# Side-chain replacements in a minibinder designed against VPS25

VPS25 is a subunit of ESCRT-II, a complex that helps sort membrane proteins at endosomes. The target came from Chlamydomonadales, and its sequence may cover only one domain.

Target sequence: MDKGKTKCLVYWKRVDEWAAVVTEFVRTYGLSDSVMTVDELSSGDDVRGTDLYGLHAEVLTRALKLLEAQGKVRTFKGATPEELGVKFI

The site centred on a target strand running from K5 to Y11, followed by W12, K13 and R14. Beside it lay a loop spanning D51 to H56 and a helix carrying E58 and R62. The binder had 90 residues.

Starting design: SLKRKKVLKQLDKQLKTIRKELIKEKGISKKSAKKMIKKLRKIVVKQIKKNGPESPYVEMIDADVPYYGPQPNENGYPQPFVVELYDDDN

Modelled complex:
């Protein structure tokens, strides 16, 4: 038990705003029908220099779930939250 | 400014909630929780001054979530980060 350690998340952009960033990234780089993981979308070399680089997986996953509810992506579970797979539609 | 004053008031409201959670859910003493919140506040206020006067959202998360500390903002936009708080008694 990690009784002596506590983590807090600090963020400035709402989930819907991050969803828009993801949508623009997909459009800009022509990624329709591509599959990526949350880890690749937040830490991959392809996202370096974009607003997605360094985005915490918890926030990105919330954004991707919003897009899935809108029919814009499909998500697939992986072994960890960072391995969540995403297909852009 | 009045906008920064409003942002800090909203932050303190969120920190009060987190302080209660530290005590109730993590079993941290009232004295230690106050110290941890003071440290958290200092870190977040520094980022508010750096990133401009927009209200951040702050919430406690599971210890299993990977650590990700404050980073230089490569694109000029504030990025989410994780603050790790430590109970000095451990």
């Amino acid at each position: 038990m990690d009784k002596g350690k506590t983590k807090c998340l600090v963020y400035w952009k709402r989930v819907d705003e991050w969803a828009a960033v993801v949508t623009e990234f997909v459009r800009t780089y022509g990624l329709s029908d591509s599959v990526m993981t949350v880890d690749e979308l937040s830490s991959g070399d392809d996202v370096r220099g974009t607003d997605l680089y360094g985005l915490h997986a918890e926030v990105l996953t919330r954004a991707l779930k919003l897009l899935e509810a809108q029919g814009k992506v499909r998500t697939f579970k992986g072994a960890t939250p960072e391995e969540l797979g995403v297909k852009f539609i | 400014s009045l906008k920064r004053k409003k942002v800090l008031k909203q932050l303190d409201k969120q920190l009060k909630t987190i302080r209660k959670e530290l005590i109730k859910e993590k079993g941290i003493s009232k004295k230690s929780a106050k110290k941890m919140i003071k440290k958290l506040r200092k870190i977040v206020v520094k980022q508010i001054k750096k990133n401009g006067p927009e209200s951040p959202y702050v919430e406690m998360i599971d210890a299993d979530v990977p650590y990700y500390g404050p980073q230089p903002n490569e694109n000029g936009y504030p990025q989410p980060f994780v603050v790790e708080l430590y109970d000095d008694d451990n």

In this design, binder strands 1 and 2 formed backbone hydrogen bonds with the target strand, while helices 1 and 2 packed against its side chains. Each step was compared with the baseline, the best design up to that point. All structures and effects on binding came from computation rather than measurement.

## Binder residues near target K7 and H56

Step 1 tested P66E, under which interaction with the target was predicted to be disfavoured. The loop proline had only grazed target K7, H56 and E82, and the variant could not be placed reliably. Glutamate may have loosened the loop or brought unwelcome negative charge near target E82. The replacement was dropped.

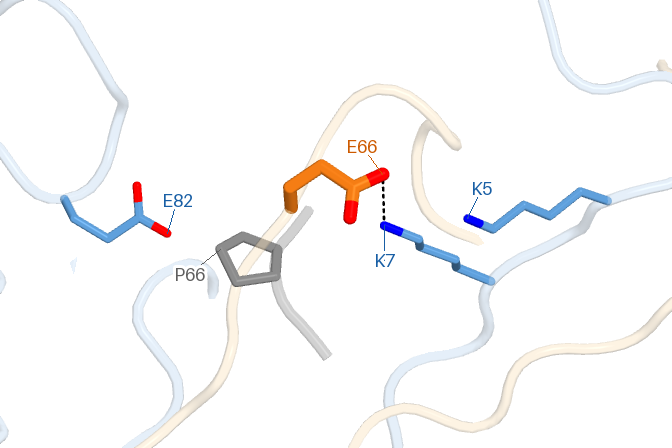
P66E near target K5, K7 and E82, with the old side chain in gray, the new one in orange and target residues in blue. Dashes in these pictures mark polar contacts in a single prediction; the description keeps to bonds found in a majority of the models.

Introduced into binder strand 2 in step 2, V82L compromised the predicted affinity and was discarded. Valine had packed against target K7 and H56, whereas leucine yielded no dependable model of the complex. Valine is compact and well suited to strands, so the longer side chain may have fitted this space poorly.

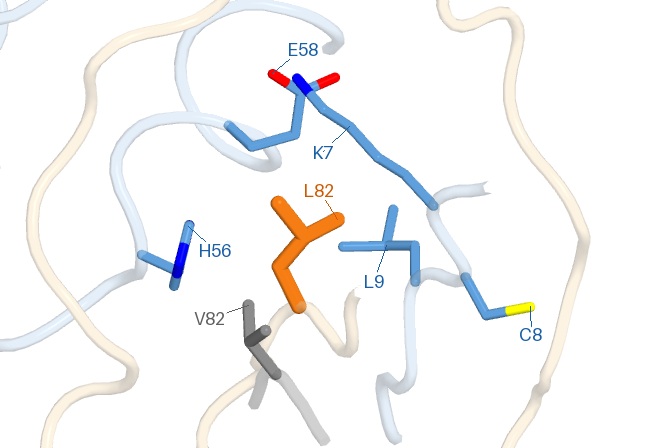
V82L with target K7, C8, L9, H56 and E58.

The computed outcome of V65G, in step 3, was a complex of about the same stability. The backbone of this loop valine had hydrogen-bonded to target K7, which glycine only brushed. That bond appeared dispensable, but the baseline kept valine.

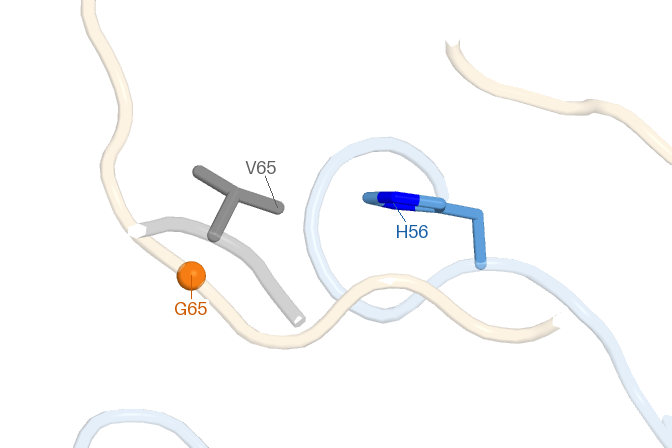
V65G beside target H56.

Under the A63S variant of step 4, the modelled interaction was essentially unaffected. Serine preserved this loop position's backbone hydrogen bond to target K7, although the one from binder V65 disappeared. The added hydroxyl brought no evident benefit and was not adopted.

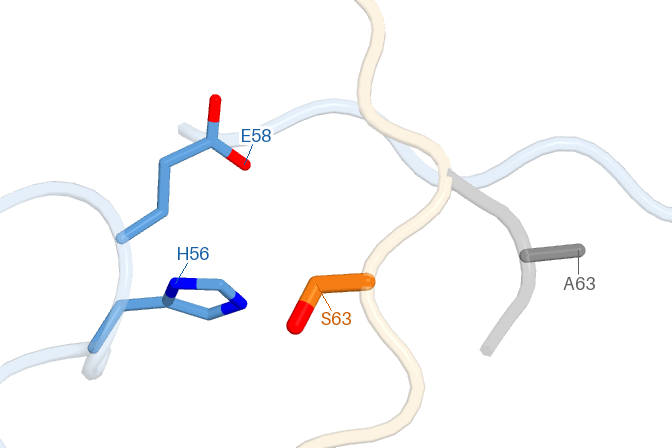
A63S near target H56 and E58, with the old binder laid onto the new pose.

## Helix 2, strand 2 and the loop preceding that strand

In step 5, M36Q+V44A+Y77K lowered the predicted affinity and was rejected. In helix 2, M36 had lightly touched target T6 and V44 had packed on target V10, while Y77, in a loop, had skimmed target D51. The variant's placement was uncertain. Alanine would cover less of target V10, but the three effects could not be separated.

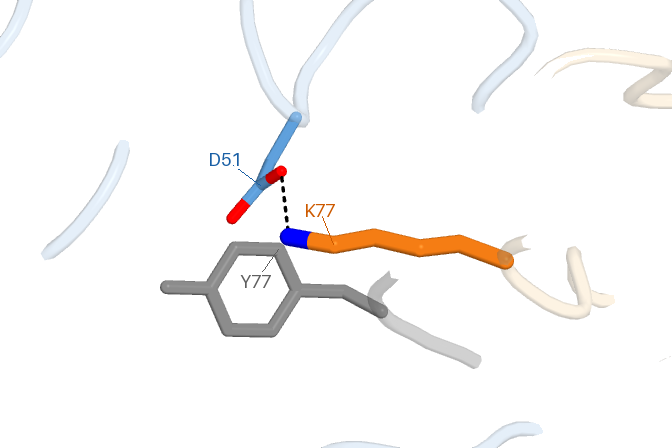
Y77K beside target D51.

Step 6, E84Q, left the modelled complex about as stable as before. The strand 2 glutamate had packed on target K5 and formed a salt bridge with it, whereas neutral glutamine lay against target K7. The charge pair therefore seemed to contribute little. The baseline was unchanged.

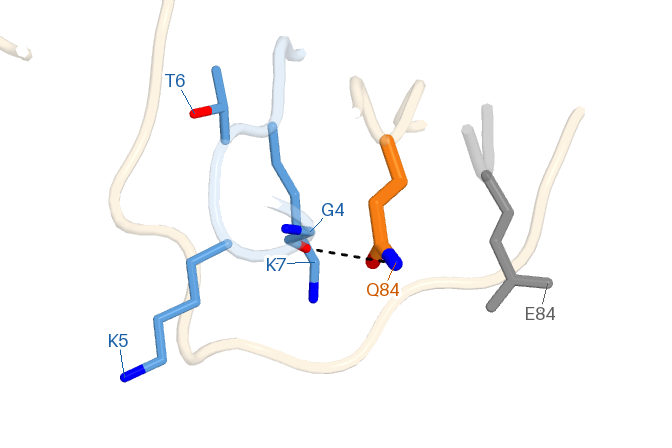
E84Q with target G4, K5, T6 and K7.

With Q79I in step 7, interaction was predicted to be disfavoured, so glutamine stayed. This loop residue had hydrogen-bonded to the backbone of target D51. No trustworthy pose emerged for isoleucine, whose hydrocarbon side chain cannot form such a bond and may suit this partly polar spot less well.

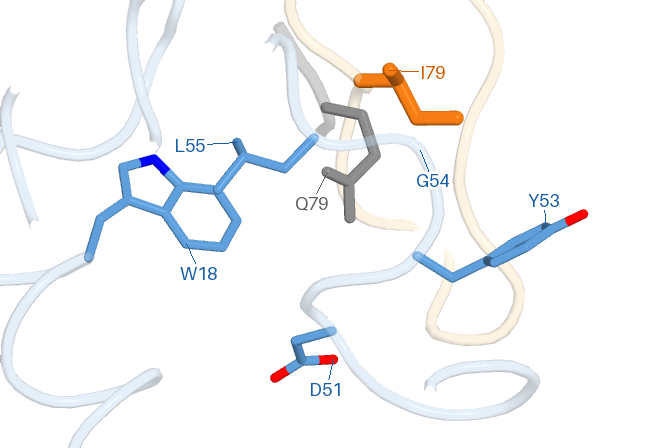
Q79I with target W18, D51, Y53, G54 and L55.

Introduced at the next loop position in step 8, P80G improved the predicted affinity and entered the baseline. Proline had packed on target Y11, L55 and V59, while glycine only lightly touched target V10, Y11, G54, L55 and H56. However, binder Q79 gained packing on target W18 and D51, and binder Y57 on target K13. Removing the ring probably let the neighbouring residues settle more closely.

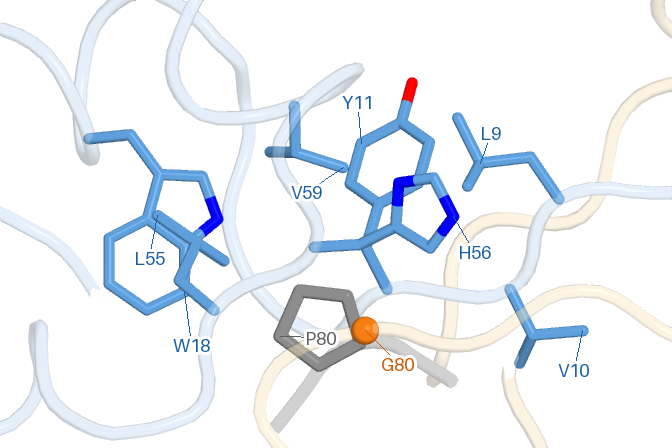
P80G among target L9, V10, Y11, W18, L55, H56 and V59.

## Strand 1 and the surrounding loops and helices

In step 9, P56S+I61V+P72V stabilized the modelled complex, and all three loop replacements were carried forward. Serine packed on target W12 as proline had. V61 kept isoleucine's backbone pairing with target K7 and its packing on target K7, C8 and L9, while position 72 made no lasting contact either way.

Elsewhere, binder I18 gained packing on target C8, and binder I48 and P53 on target W12. Binder E54 lost its backbone bond to target W12, and binder Q79 its packing on target D51. The added nonpolar contact may explain the gain, which could not be assigned to any one replacement.

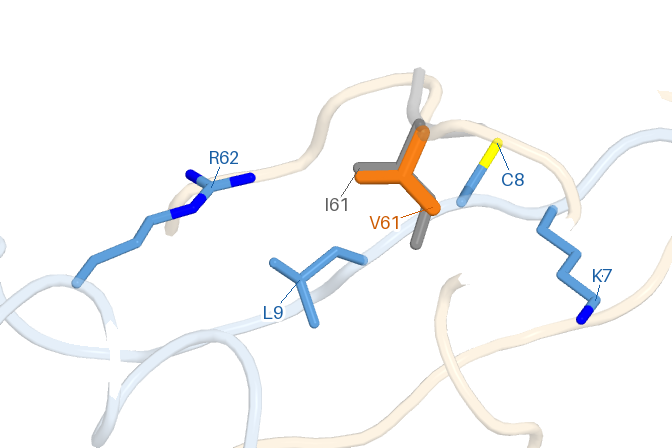
I61V with target K7, C8, L9 and R62.

Under V58I+V61K+Y67E, in step 10, interaction was predicted to be strongly disfavoured, and the set was discarded. V58 in strand 1 had packed on target V10, V61 had lain along target K7 to L9, and Y67 in the following loop had grazed target K7. No reliable pose was found. A lysine close to target K7 and R62 could have been repelled, although it was not tested alone.

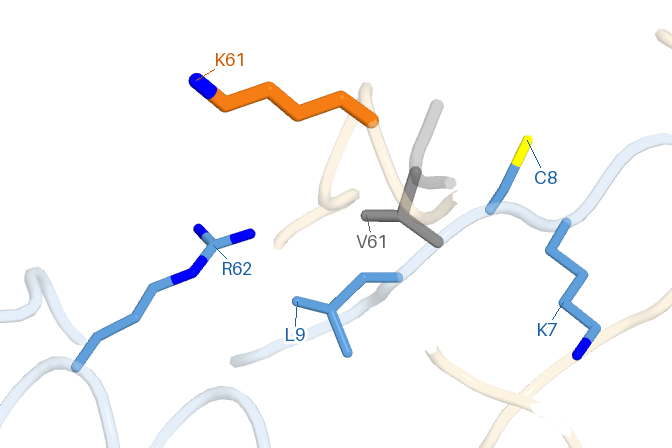
V61K near target K7, C8, L9 and R62, with the variant laid onto the earlier design's pose.

Introduced in step 11, Y77I compromised the computed affinity and was not kept. The loop tyrosine had no persistent target contact in this baseline, and isoleucine just reached target D51. Binder Q79 lost its packing on target W18, suggesting that tyrosine had helped to position the loop.

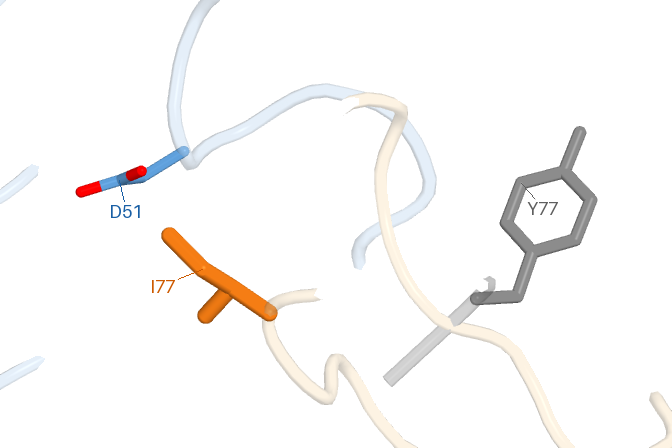
Y77I beside target D51, with the old binder laid onto the new pose.

Step 12, I18G+V82Y+E84D, greatly destabilized the predicted complex and was rejected. I18 in helix 1 had packed on target C8. In strand 2, V82 had packed on target K7, L9 and H56, and E84 on target K7. The variant had no well-defined pose. Crowding by tyrosine would agree with the V82L result, but glycine could also have weakened the helix, and the shorter aspartate may have contributed.

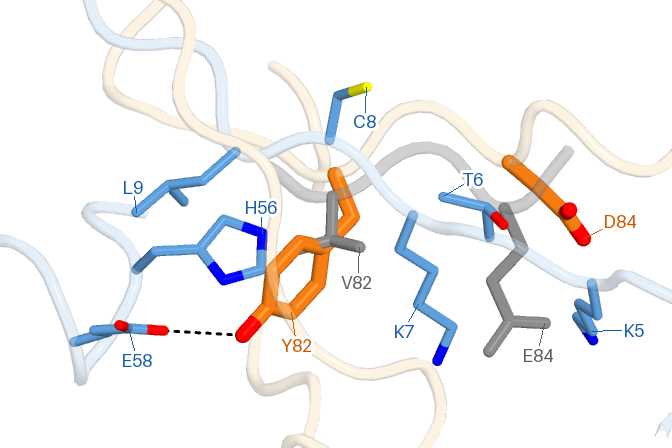
V82Y+E84D with target K5 to L9, H56 and E58.

## The ends of the paired strands and the outer loops

With D87N in step 13, the modelled interaction was little affected, and aspartate was retained. Just beyond strand 2, both residues packed on target G4 and paired with its backbone. A contact made through the main chain would be expected to tolerate this loss of charge.

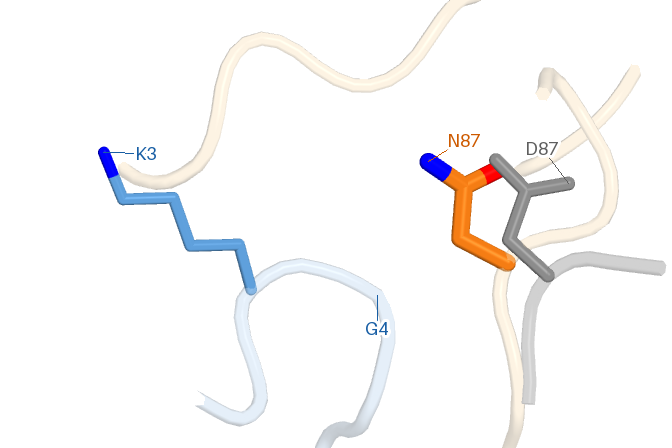
D87N beside target K3 and G4.

In step 14, K26Q+Y57W+P66T sharply reduced the predicted affinity and was dropped. K26 in helix 1 had only skimmed target K3, K5 and T6. Y57 in strand 1 had paired with the backbone of target Y11 and packed along target Y11 to R14, while P66 had made a backbone hydrogen bond to target H56. The variant could not be positioned with confidence. Tryptophan's bulk or the loss of proline's rigidity might have been responsible, though neither was isolated here.

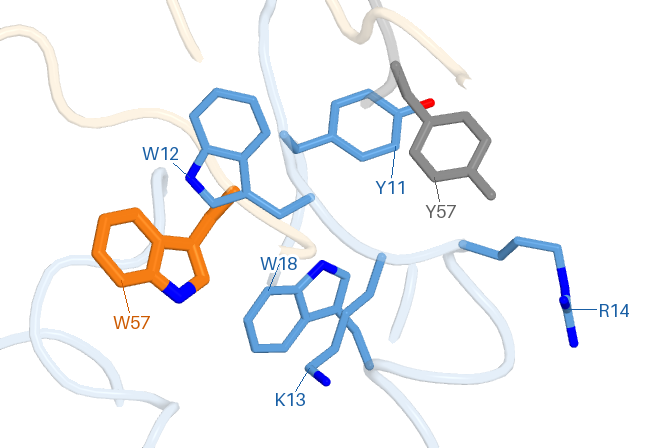
Y57W near target Y11 to R14 and W18, with the variant laid onto the earlier design's pose.

The outcome of N51T, in step 15, was a largely unchanged computed stability. The helix 2 asparagine had scarcely reached target W12, and threonine made no regular contact, so little appeared to be at stake. The baseline stayed as it was.

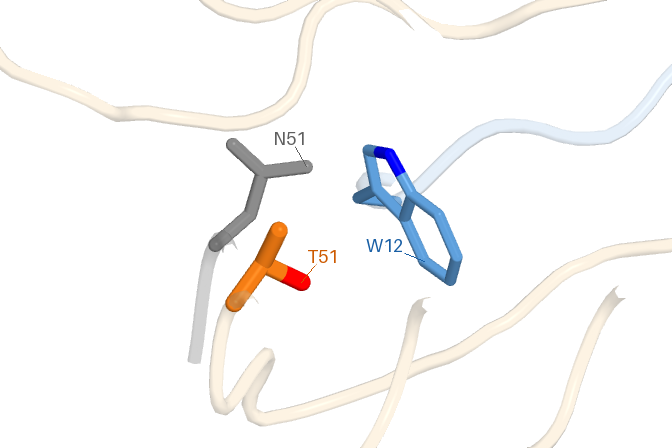
N51T near target W12.

Under G69P, in step 16, interaction was predicted to be strongly favoured, and the variant became the baseline. Neither residue at this loop position made sustained contact with the target. Nearby, binder Q71 gained hydrogen bonds to target S43 and Y53, while binder E84 stopped packing on target K7. Proline restricts the backbone far more than glycine and plausibly held the loop in a shape that presented Q71 to the target.

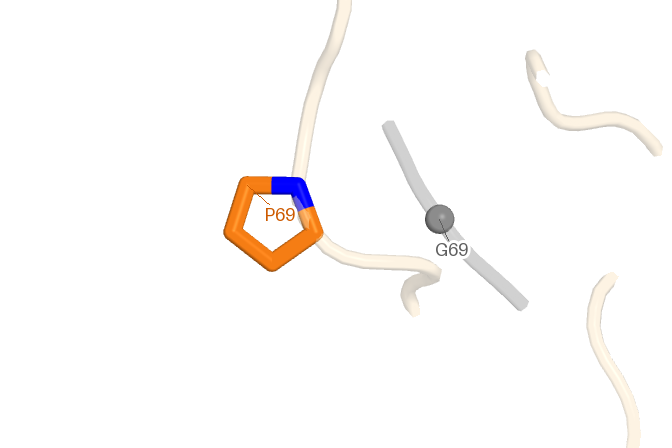
G69P, with the old binder laid onto the new pose and no target residue close enough to be drawn.

Introduced in step 17, E54R roughly conserved the predicted affinity and was not adopted. Neither side chain at this loop position engaged the target steadily, which probably explains the tolerance of a reversed charge. Binder P53 lost its packing on target W12 at no apparent cost.

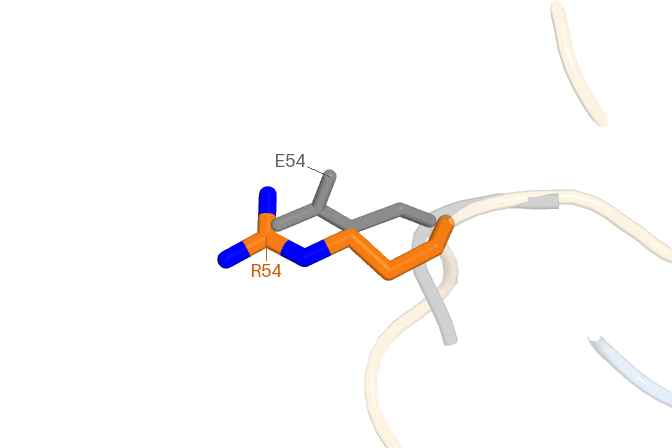
E54R, with no target residue close enough to be drawn.

In step 18, N51V+E59F+G80Q severely destabilized the modelled complex and was discarded. N51 had been marginal, only brushing target W12. E59 in strand 1 had paired with the backbone of target L9, hydrogen-bonded to target Y11 and formed a salt bridge with target R62. G80 by then made backbone hydrogen bonds with target G54 and H56. No credible pose was obtained. Phenylalanine cannot make glutamate's polar side-chain contacts, and glutamine may have crowded the close approach at position 80, but their shares remained unresolved.

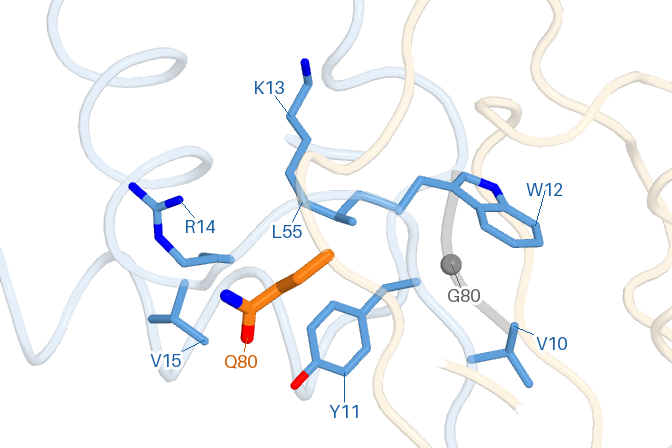
G80Q near target V10 to V15 and L55, with the variant laid onto the earlier design's pose.

With S55K in step 19, the predicted interaction was about the same, and serine was kept. This loop residue had lightly touched target W12, whereas lysine brought a positive charge close to target R14. The flexible side chains may have limited any repulsion.

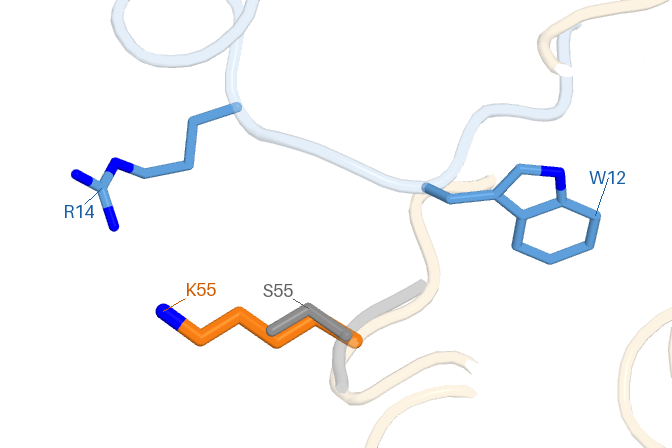
S55K with target W12 and R14.

## What the target wants from a binder

The best design was the step 16 baseline, carrying P56S+I61V+G69P+P72V+P80G. It was predicted to bind far better than the starting design, with a confidently modelled interface.

Final design: SLKRKKVLKQLDKQLKTIRKELIKEKGISKKSAKKMIKKLRKIVVKQIKKNGPESSYVEMVDADVPYYPPQVNENGYPQGFVVELYDDDN

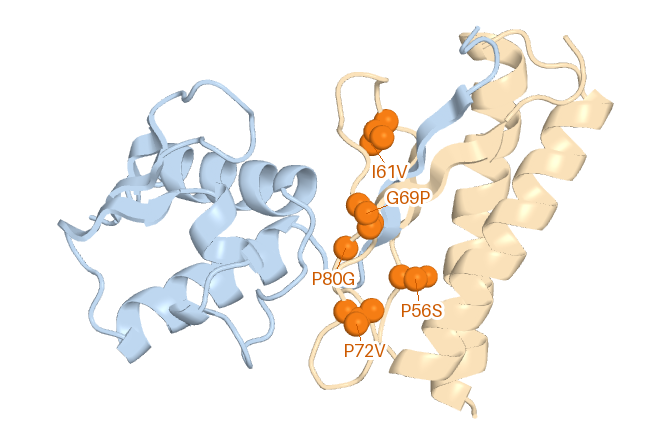
The whole final complex, with the target in pale blue, the binder in pale orange and side chains that differ from the start as orange spheres.

The predictions favoured a binder that paired its backbone with both sides of the target strand, through positions 57, 59 and 61 on one side and 81, 83, 85 and 87 on the other. Nonpolar side chains covered that strand, with binder I18 and L40 on target C8, and V44, V58 and F81 on target V10. Binder V44, I48, Y57 and F81 also packed around target W12. Binder E59 supplied polar contacts to target Y11 and R62, although its importance was not tested alone.

In and beside the long binder loop, the models preferred glycine at 80 for a close backbone approach, compact valine at 82 and hydrogen-bonding glutamine at 79. They also preferred proline at 66 and 69 and tyrosine at 77, probably for loop shape, with binder Q71 reaching target S43 and Y53.

The predictions argued against larger side chains at 80 and 82, isoleucine at 77 or 79, and glutamate at 66. Lysine at 61, tryptophan at 57 and phenylalanine at 59 were suspect only as parts of combined replacements. Binder positions 51, 54, 55, 63, 65, 84 and 87 tolerated the single replacements tried, with no predicted gain.